# Designing a minibinder for 1-deoxy-D-xylulose-5-phosphate reductoisomerase

The target is a bacterial enzyme, 1-deoxy-D-xylulose-5-phosphate reductoisomerase, and the binder is a 64-residue protein with two helices. Every structure and outcome here is computed, and none is measured.

Target sequence: MSPTSVAVLGSTGSIGTQTLEVVADRPDDFDVVALGAARSVDLLVEQACTFRPDLVAVADPSVAADVASGVPDGTEVLAGPDALAEAAVLADVTINGVVGFAGLPVTLATLAAGRRLGLANKESLIAAGPVVQRVRTTPGAELLPVDSEHCAIHQCLRANDVDERVARIVLTASGGPFRGRPGRRTGRRDRGRGFGPIRRGPWAPRSPSTPRPS

Starting binder: MTPQEIFEEIVEEFMDEYYEIMNLMEDFDEDDAEDYEKPYKVYKKLMEKYDKRFDEFEEKLKKQ

Backbone model:
């Protein structure tokens, strides 16, 4: 069986480095295809030299040349505000350790693509947010909390049973037509199959050159 | 539009506005505590707006 592909966004932070430790212990099981950080250079390059991903993403374009000069041949460098979200959809499983406002595009892109996402427990406001709750109904999407324990990270990377099955049951076992009550208490996240992967790809900012008519 | 297409449009509209919030973070002075609160308030209002937008969409689906 081929290895599970993994993207680690926020790879230079606490969750990211611990994820890479777990992956390094199991190289036959996991293949790191993407790494990303906001602006870290030295550690990100060191990680790229170790894991040789297909893509390294940096949110801050001002460091892109420094990163590109250090990564191995065969690693592409992508820079800009949407680079982390683009990197997130390359993998079967994405671990999102990105802190703050910049983390939400990674979360949404992964879930909208119908992929498994590990999200740091401290980002619970993002996970509980109304947009994430709807986008996680995308068929195939799985949102798993991770913390700074290697065991929880490993379970997210291999999650096939307990938390994923409970999340899928909630998404597909809707409360039925009698669940028309309002709010997040409405049962909208239990409305069944949810919606398919979003065809517009990862989230890129919409420039004024292509405005929406409605 | 199909329900899937409408759902995708709502998410895309949200993300367009969300990227505007992220751009505003680059303009704020981090050392000014009052200035820092503005992006958070805009974020909260954006979440409320789209919570309502999704609720309305979902209510229409139930009535079909």
């Amino acid at each position: 069986m081929s290895p599970t592909s993994v993207a680690v966004l926020g790879s230079t932070g606490s969750i990211g480095t611990q994820t890479l430790e777990v992956v390094a212990d199991r190289p036959d099981d996991f293949d790191v295809v993407a790494l990303g950080a906001a602006r870290s250079v030295d550690l990100l390059v060191e990680q790229a030299c170790t894991f040789r991903p297909d893509l390294v993403a940096v949110a801050d374009p001002s460091v892109a040349a420094d990163v590109a000069s250090g990564v191995p041949d065969g690693t592409e460098v992508l820079a800009g505000p949407d680079a982390l979200a683009e990197a997130a959809v390359l993998a079967d499983v994405t671990i999102n350790g990105v802190v703050g406002f910049a983390g939400l595009p990674v979360t949404l892109a992964t879930l909208a693509a119908g992929r498994r996402l590990g999200l740091a427990n401290k980002e619970s406001l993002i996970a509980a947010g109304p947009v994430v709750q709807r986008v996680r109904t995308t068929p195939g999407a799985e949102l798993l909390p991770v913390d700074s324990e290697h065991c929880a990270i490993h379970q997210c990377l291999r999650a096939n049973d307990v938390d994923e099955r409970v999340a899928r049951i909630v998404l597909t076992a809707s409360g039925g037509p009698f669940r028309g009550r309002p709010g997040r208490r409405t049962g909208r996240r239990d409305r069944g199959r949810g919606f398919g992967p979003i065809r517009r790809g990862p989230w890129a900012p919409r420039s004024p050159s292509t405005p929406r008519p409605s | 539009m199909t329900p899937q297409e409408i759902f995708e449009e709502i998410v895309e509209e949200f993300m367009d506005e969300y990227y505007e919030i992220m751009n505003l973070m680059e303009d704020f002075d981090e050392d000014d505590a009052e200035d820092y609160e503005k992006p958070y308030k805009v974020y909260k209002k954006l979440m409320e707006k789209y919570d309502k937008r999704f609720d309305e969409f979902e209510e229409k689906l139930k009535k079909q």

The binder's first helix lays Phe14, Met15, Tyr18 and Met22 across a hydrophobic target patch formed by Phe101, Leu104, Pro105 and Leu108. Near its start, it meets the target loop around Phe195 to Trp203. The second helix covers the target's Pro130 and Val131, while its Asp51, Asp55 and Glu58 form salt bridges with target Arg134.

Each design below makes substitutions in the current lead, initially this starting binder, and is compared with it.

1. Do glutamate 59 to glutamine and leucine 61 to tyrosine make predicted binding tighter, looser or the same? Result: Much looser. The binder's Glu59 has no stable target contact, and its Leu61 only grazes target Phe195. The variant cannot be placed reliably, which such sparse contacts do not explain.

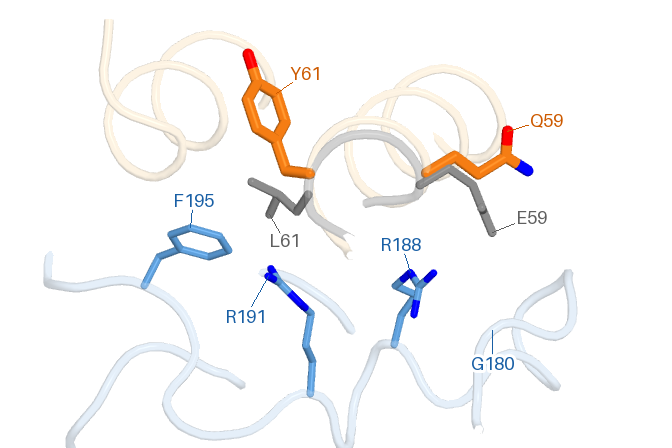
Leucine 61 to tyrosine and glutamate 59 to glutamine, overlaid on the earlier pose near target Arg188 and Phe195, with old side chains gray, new ones orange and target residues blue. Only one of the repeated predictions is pictured each time, with dashes for its possible hydrogen bonds; the text follows the consensus of the predictions, so the two can differ.

2. What would you expect from glutamate 8 to glutamine with methionine 22 to leucine? Result: Far weaker predicted binding. The binder's neutral Gln8 still rests on target Ile198 but loses the salt bridge to Arg199. Its Leu22 keeps target Phe101 while giving up Ala102 and Pro105. Either loss could contribute.

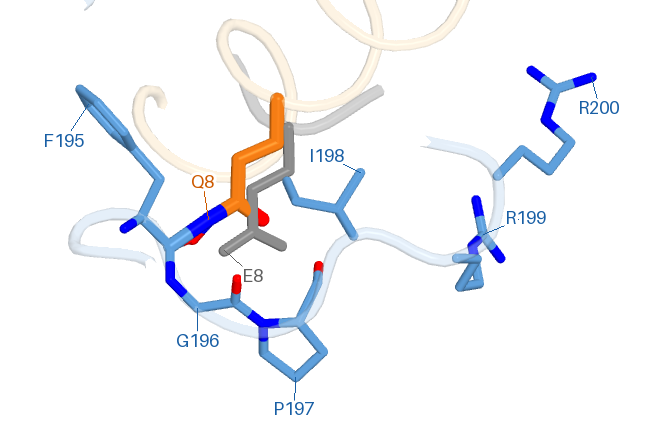
Glutamate 8 to glutamine, with target Ile198, Arg199 and Arg200.

3. How does modelled binding shift with proline 39 to glutamine and aspartate 51 to threonine? Result: Sharply downward. The binder's Gln39 packs against target Phe101, which proline only brushed. Its Thr51 stays on target Pro130 but has no charge to pair with Arg134. The binder also moves, trading contacts elsewhere, so the broken salt bridge may be only part of the cost.

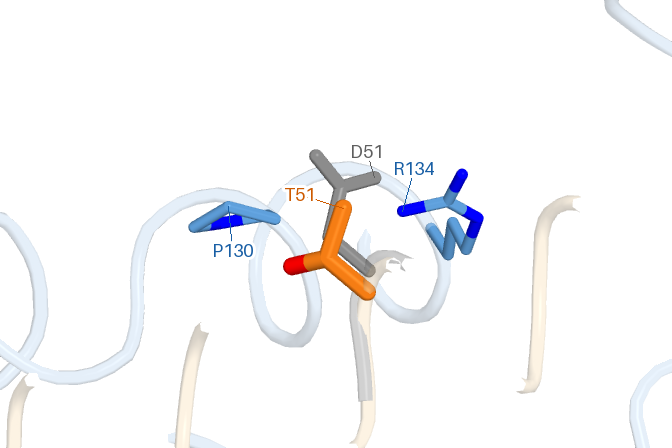
Aspartate 51 to threonine near target Pro130 and Arg134, with the old binder overlaid on the new pose.

4. If we introduce glutamate 5 to glutamine, glutamate 9 to lysine and glutamate 12 to arginine, does predicted binding go down? Result: Yes, steeply. The binder's Arg12 lies against target Trp203, where Glu12 paired with Arg200. Positions 5 and 9 lose their faint contacts, and the shifted binder's Gln4 leaves the target loop. Making this stretch more positive plausibly suits the arginine-rich loop poorly.

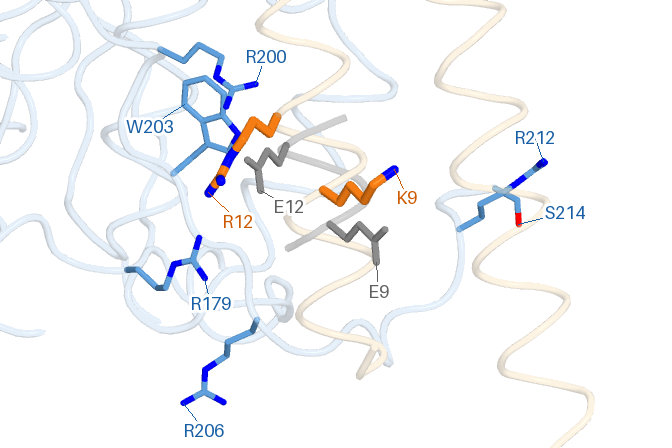
Glutamate 12 to arginine and glutamate 9 to lysine, with target Arg200, Trp203 and Ser214.

5. Is glutamine 4 to alanine with tyrosine 40 to leucine a predicted upgrade? Result: No, a large downgrade, with no dependable pose. In the lead, Gln4 packs against target Phe195 and Gly196 and hydrogen-bonds to the Gly196 backbone, a bond alanine's side chain cannot make. The binder's Tyr40 only skims target Phe101, but its share of the loss is unknown.

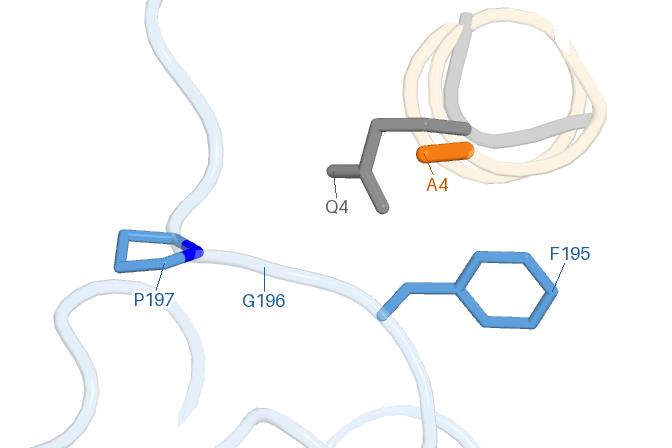
Glutamine 4 to alanine, overlaid on the earlier pose beside target Phe195 and Gly196.

6. Should glutamate 8 to methionine with aspartate 51 to isoleucine count as a predicted gain in binding? Result: No, a heavy loss. Both original acids form salt bridges, Glu8 with target Arg199 and Asp51 with target Arg134. Hydrophobic replacements cannot supply that pairing, which may be why no convincing pose emerges.

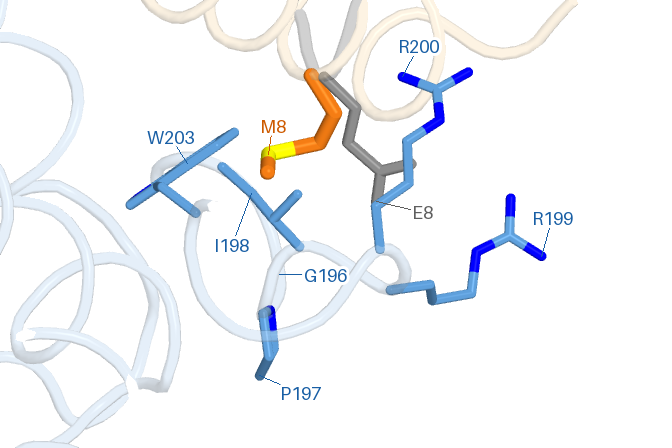
Glutamate 8 to methionine, overlaid on the earlier pose near target Ile198 and Arg199.

7. What is the predicted verdict on glutamate 8 to glutamine with leucine 61 to glutamine? Result: Much looser binding. The binder shifts, and neither new glutamine holds a target contact. Gone are the salt bridge to target Arg199, the packing on Ile198 and the light touch on Phe195. Every design replacing Glu8 so far has fared badly, though always with a second substitution.

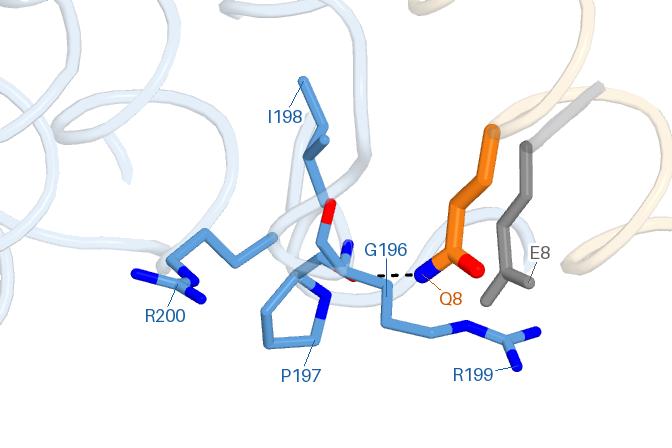
Glutamate 8 to glutamine, beside target Pro197, Ile198 and Arg199.

8. What should tyrosine 19 to threonine and lysine 62 to arginine do to computed binding? Result: Weaken it greatly. The binder's Tyr19 spans target Asp82, Pro105 and Trp203, whereas the short threonine engages none of them in the shifted pose. Its Arg62 also makes no lasting contact. Lys62 sat near the like-charged target Arg188, so the lost aromatic packing seems the likelier cause.

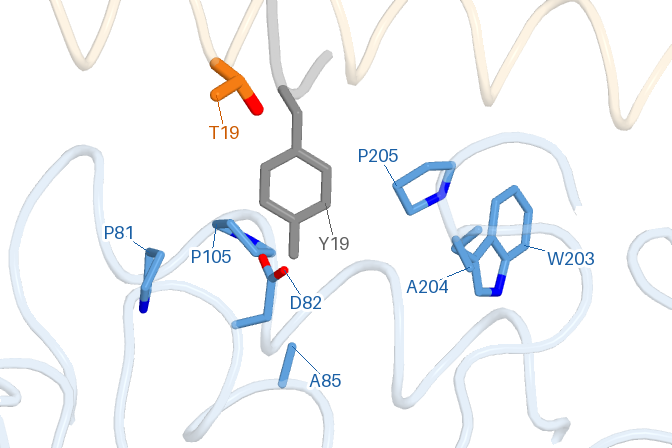
Tyrosine 19 to threonine, with target Asp82, Pro105 and Trp203.

9. Which way does modelled binding move with methionine 22 to leucine, glutamate 26 to lysine and proline 39 to methionine? Result: Upward, and this becomes the current lead. The binder's Leu22 covers target Phe101 and Ala102, and its Met39 packs on Phe101 more fully than proline did. Position 26 makes no stable contact before or after. The pose shifts, taking binder Met25 off Phe101 and letting binder Glu30 hydrogen-bond to that residue's backbone. Better enclosure of Phe101 may explain the gain, though no substitution can be credited alone.

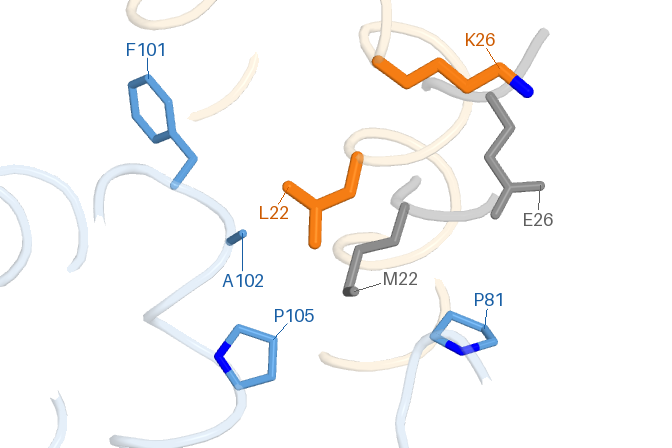
Methionine 22 to leucine and glutamate 26 to lysine, with target Phe101, Ala102 and Pro105.

10. Does predicted binding drop with methionine 15 to isoleucine and methionine 39 to arginine? Result: Yes, drastically, and the pose becomes uncertain. In the lead, Met15 packs on target Pro105 and Leu108, and Met39 on target Phe101. Branched isoleucine may fit less well than flexible methionine, and arginine brings a charge to a hydrophobic contact.

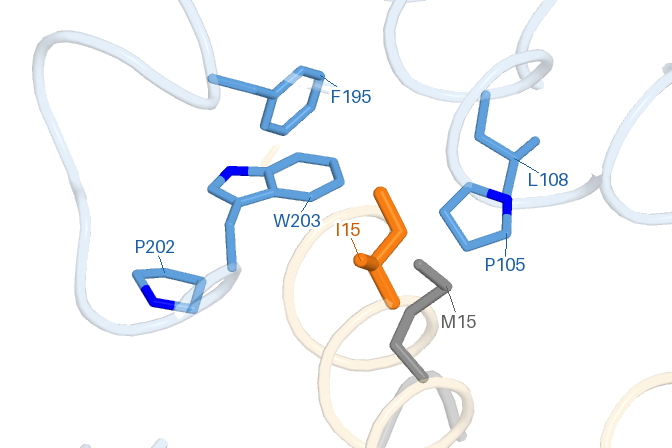
Methionine 15 to isoleucine, with target Pro105, Leu108 and Trp203.

11. Is glutamate 12 to histidine with glutamate 58 to glutamine an upgrade in the model? Result: No, a major downgrade, without a trustworthy pose. The lead's Glu12 now only brushes target Arg200 and Gly201, while its Glu58 forms a salt bridge with target Arg134. Neutralizing Glu58 is therefore the stronger suspect.

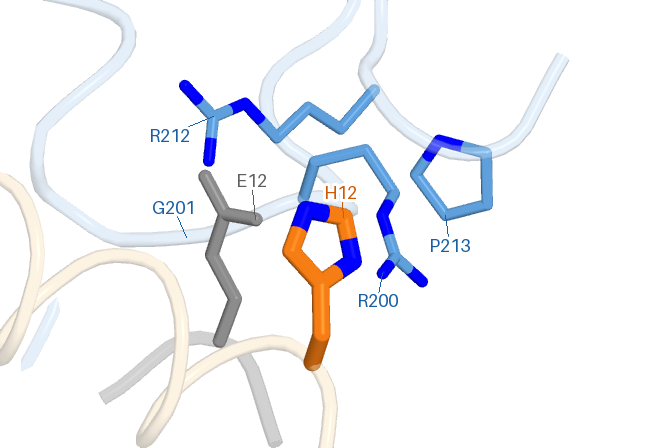
Glutamate 12 to histidine, overlaid on the earlier pose near target Arg200 and Gly201.

12. Do glutamate 12 to glutamine and aspartate 16 to glutamine give a predicted gain in binding? Result: No, they are about neutral, and the lead stays. The binder's Gln12 settles against target Gly201, and position 16 remains out of contact. With the Arg200 salt bridge already absent, the charge at binder position 12 appears dispensable.

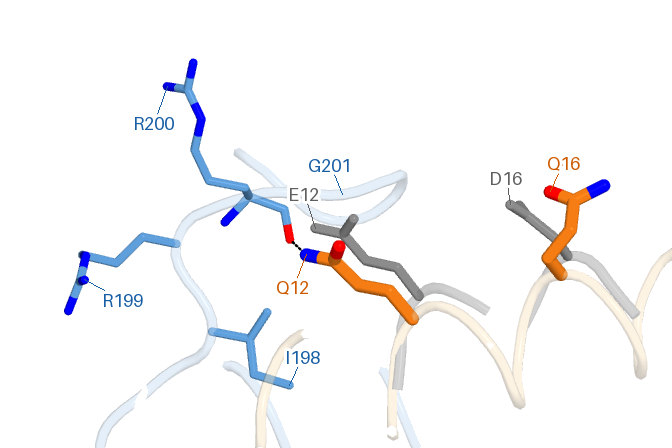
Glutamate 12 to glutamine and aspartate 16 to glutamine, with target Arg200 and Gly201.

13. Is modelled binding tighter, looser or unchanged with phenylalanine 7 to valine and tyrosine 18 to valine? Result: Looser. The binder shifts, and its Val7 touches target Phe195 instead of Arg134 and Val135. Its Val18 keeps target Leu104 and Pro105 but loses both the packing on Phe101 and the hydrogen bond to its backbone. Valine probably lacks the reach of these aromatic residues.

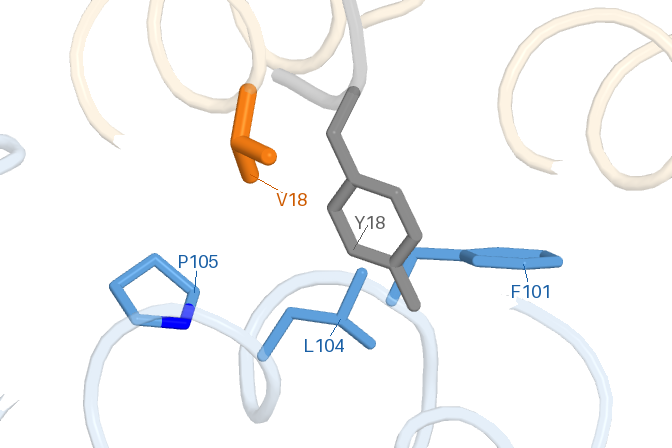
Tyrosine 18 to valine, with target Phe101, Leu104 and Pro105.

14. What would you expect lysine 44 to glutamine and methionine 47 to alanine to do? Result: Strengthen predicted binding, making this the current lead. The binder's Gln44 grazes target Ile126 and Ala127, where lysine had no stable contact. Its Ala47 only skims target Ala127, Ala128 and Val131, whereas methionine packed on the latter two. Elsewhere, binder Tyr36 gains a hydrogen bond to target Glu123, although binder Glu30 nears that same negative charge. Less bulk may let the helix seat better, but the local contacts do not clearly explain the gain.

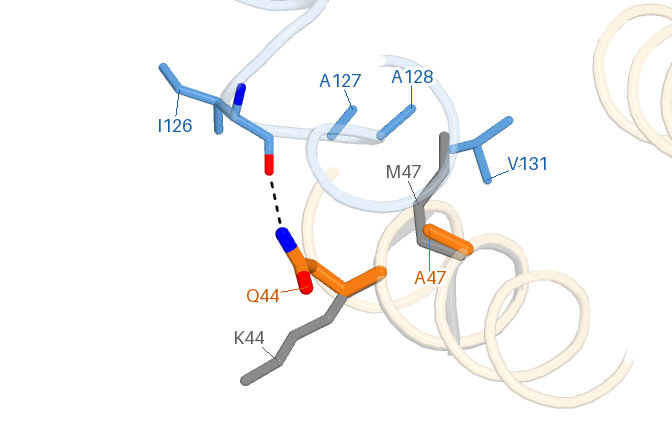
Methionine 47 to alanine and lysine 44 to glutamine near target Ile126, Ala127, Ala128 and Val131, with the old binder overlaid on the new pose.

15. How does computed binding respond to tyrosine 40 to phenylalanine and alanine 47 to valine? Result: It rises, and this design takes over as the current lead. The binder's Tyr40 packed on target Ile126, while Phe40 also reaches Phe101 and Ala127. Its Val47 packs on target Ala128 and Pro130, replacing alanine's glancing contacts. Dropping a hydroxyl and adding modest bulk both plausibly suit this nonpolar surface.

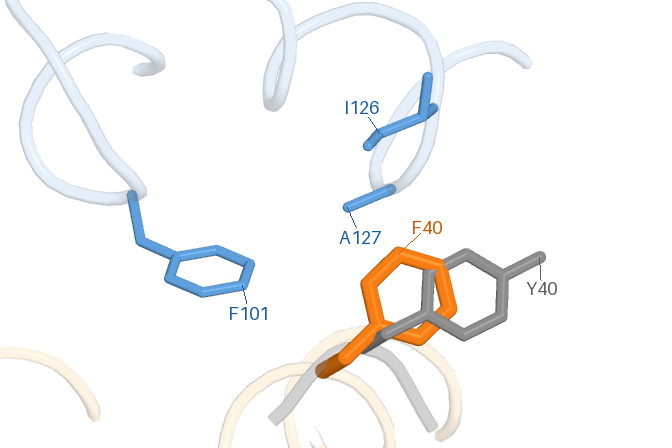
Tyrosine 40 to phenylalanine, with target Phe101, Ile126 and Ala127.

16. If we introduce aspartate 16 to alanine and tyrosine 43 to valine, does predicted binding fall? Result: No, it holds roughly steady, and the lead is kept. Binder position 16 again makes no stable contact. The binder's Val43 packs on target Phe101 as tyrosine did, suggesting that a ring is not essential there.

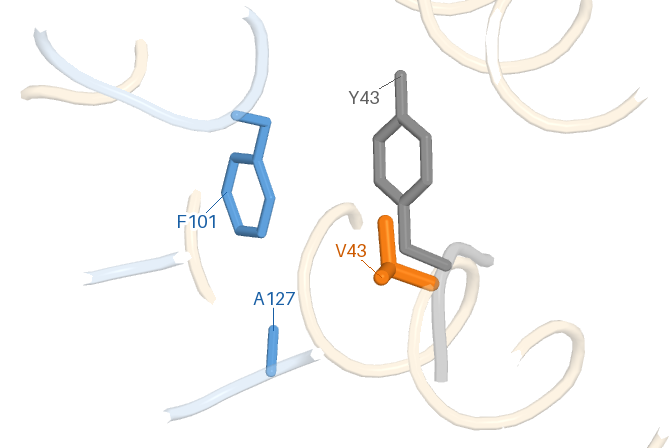
Tyrosine 43 to valine, with target Phe101 and Ala127.

The best overall is design 15, which has a confidently modelled interface and is predicted to bind far better than the starting binder. It carries methionine 22 to leucine, glutamate 26 to lysine, proline 39 to methionine, tyrosine 40 to phenylalanine, lysine 44 to glutamine and methionine 47 to valine.

Final binder: MTPQEIFEEIVEEFMDEYYEILNLMKDFDEDDAEDYEKMFKVYQKLVEKYDKRFDEFEEKLKKQ

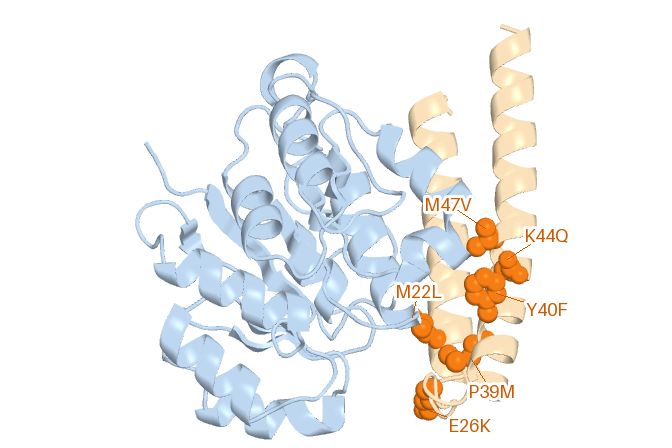
The final complex, with the target pale blue, the binder pale orange and side chains that differ from the start shown as orange spheres.

So what does this target want? The predictions favor surrounding its Phe101 with hydrophobic side chains at binder positions 22, 39, 40 and 43, while binder Tyr18 and Glu30 hydrogen-bond to its backbone. They favor keeping the binder's Phe7, Val11, Phe14, Met15, Tyr19 and Phe54 on the neighboring, largely nonpolar surface. A compact valine at binder position 47 suits target Ala128 and Pro130, and binder Tyr36 supplies a hydrogen bond to target Glu123. Acids at binder positions 51, 55 and 58 complement target Arg134.

The predictions argue against removing the acids at binder positions 8, 51 or 58, shrinking the aromatics at 7, 18 or 19, or adding positive charge at 12 or 39. Because substitutions were always made together, these warnings are inferences. Binder positions 16 and 43 appear more forgiving.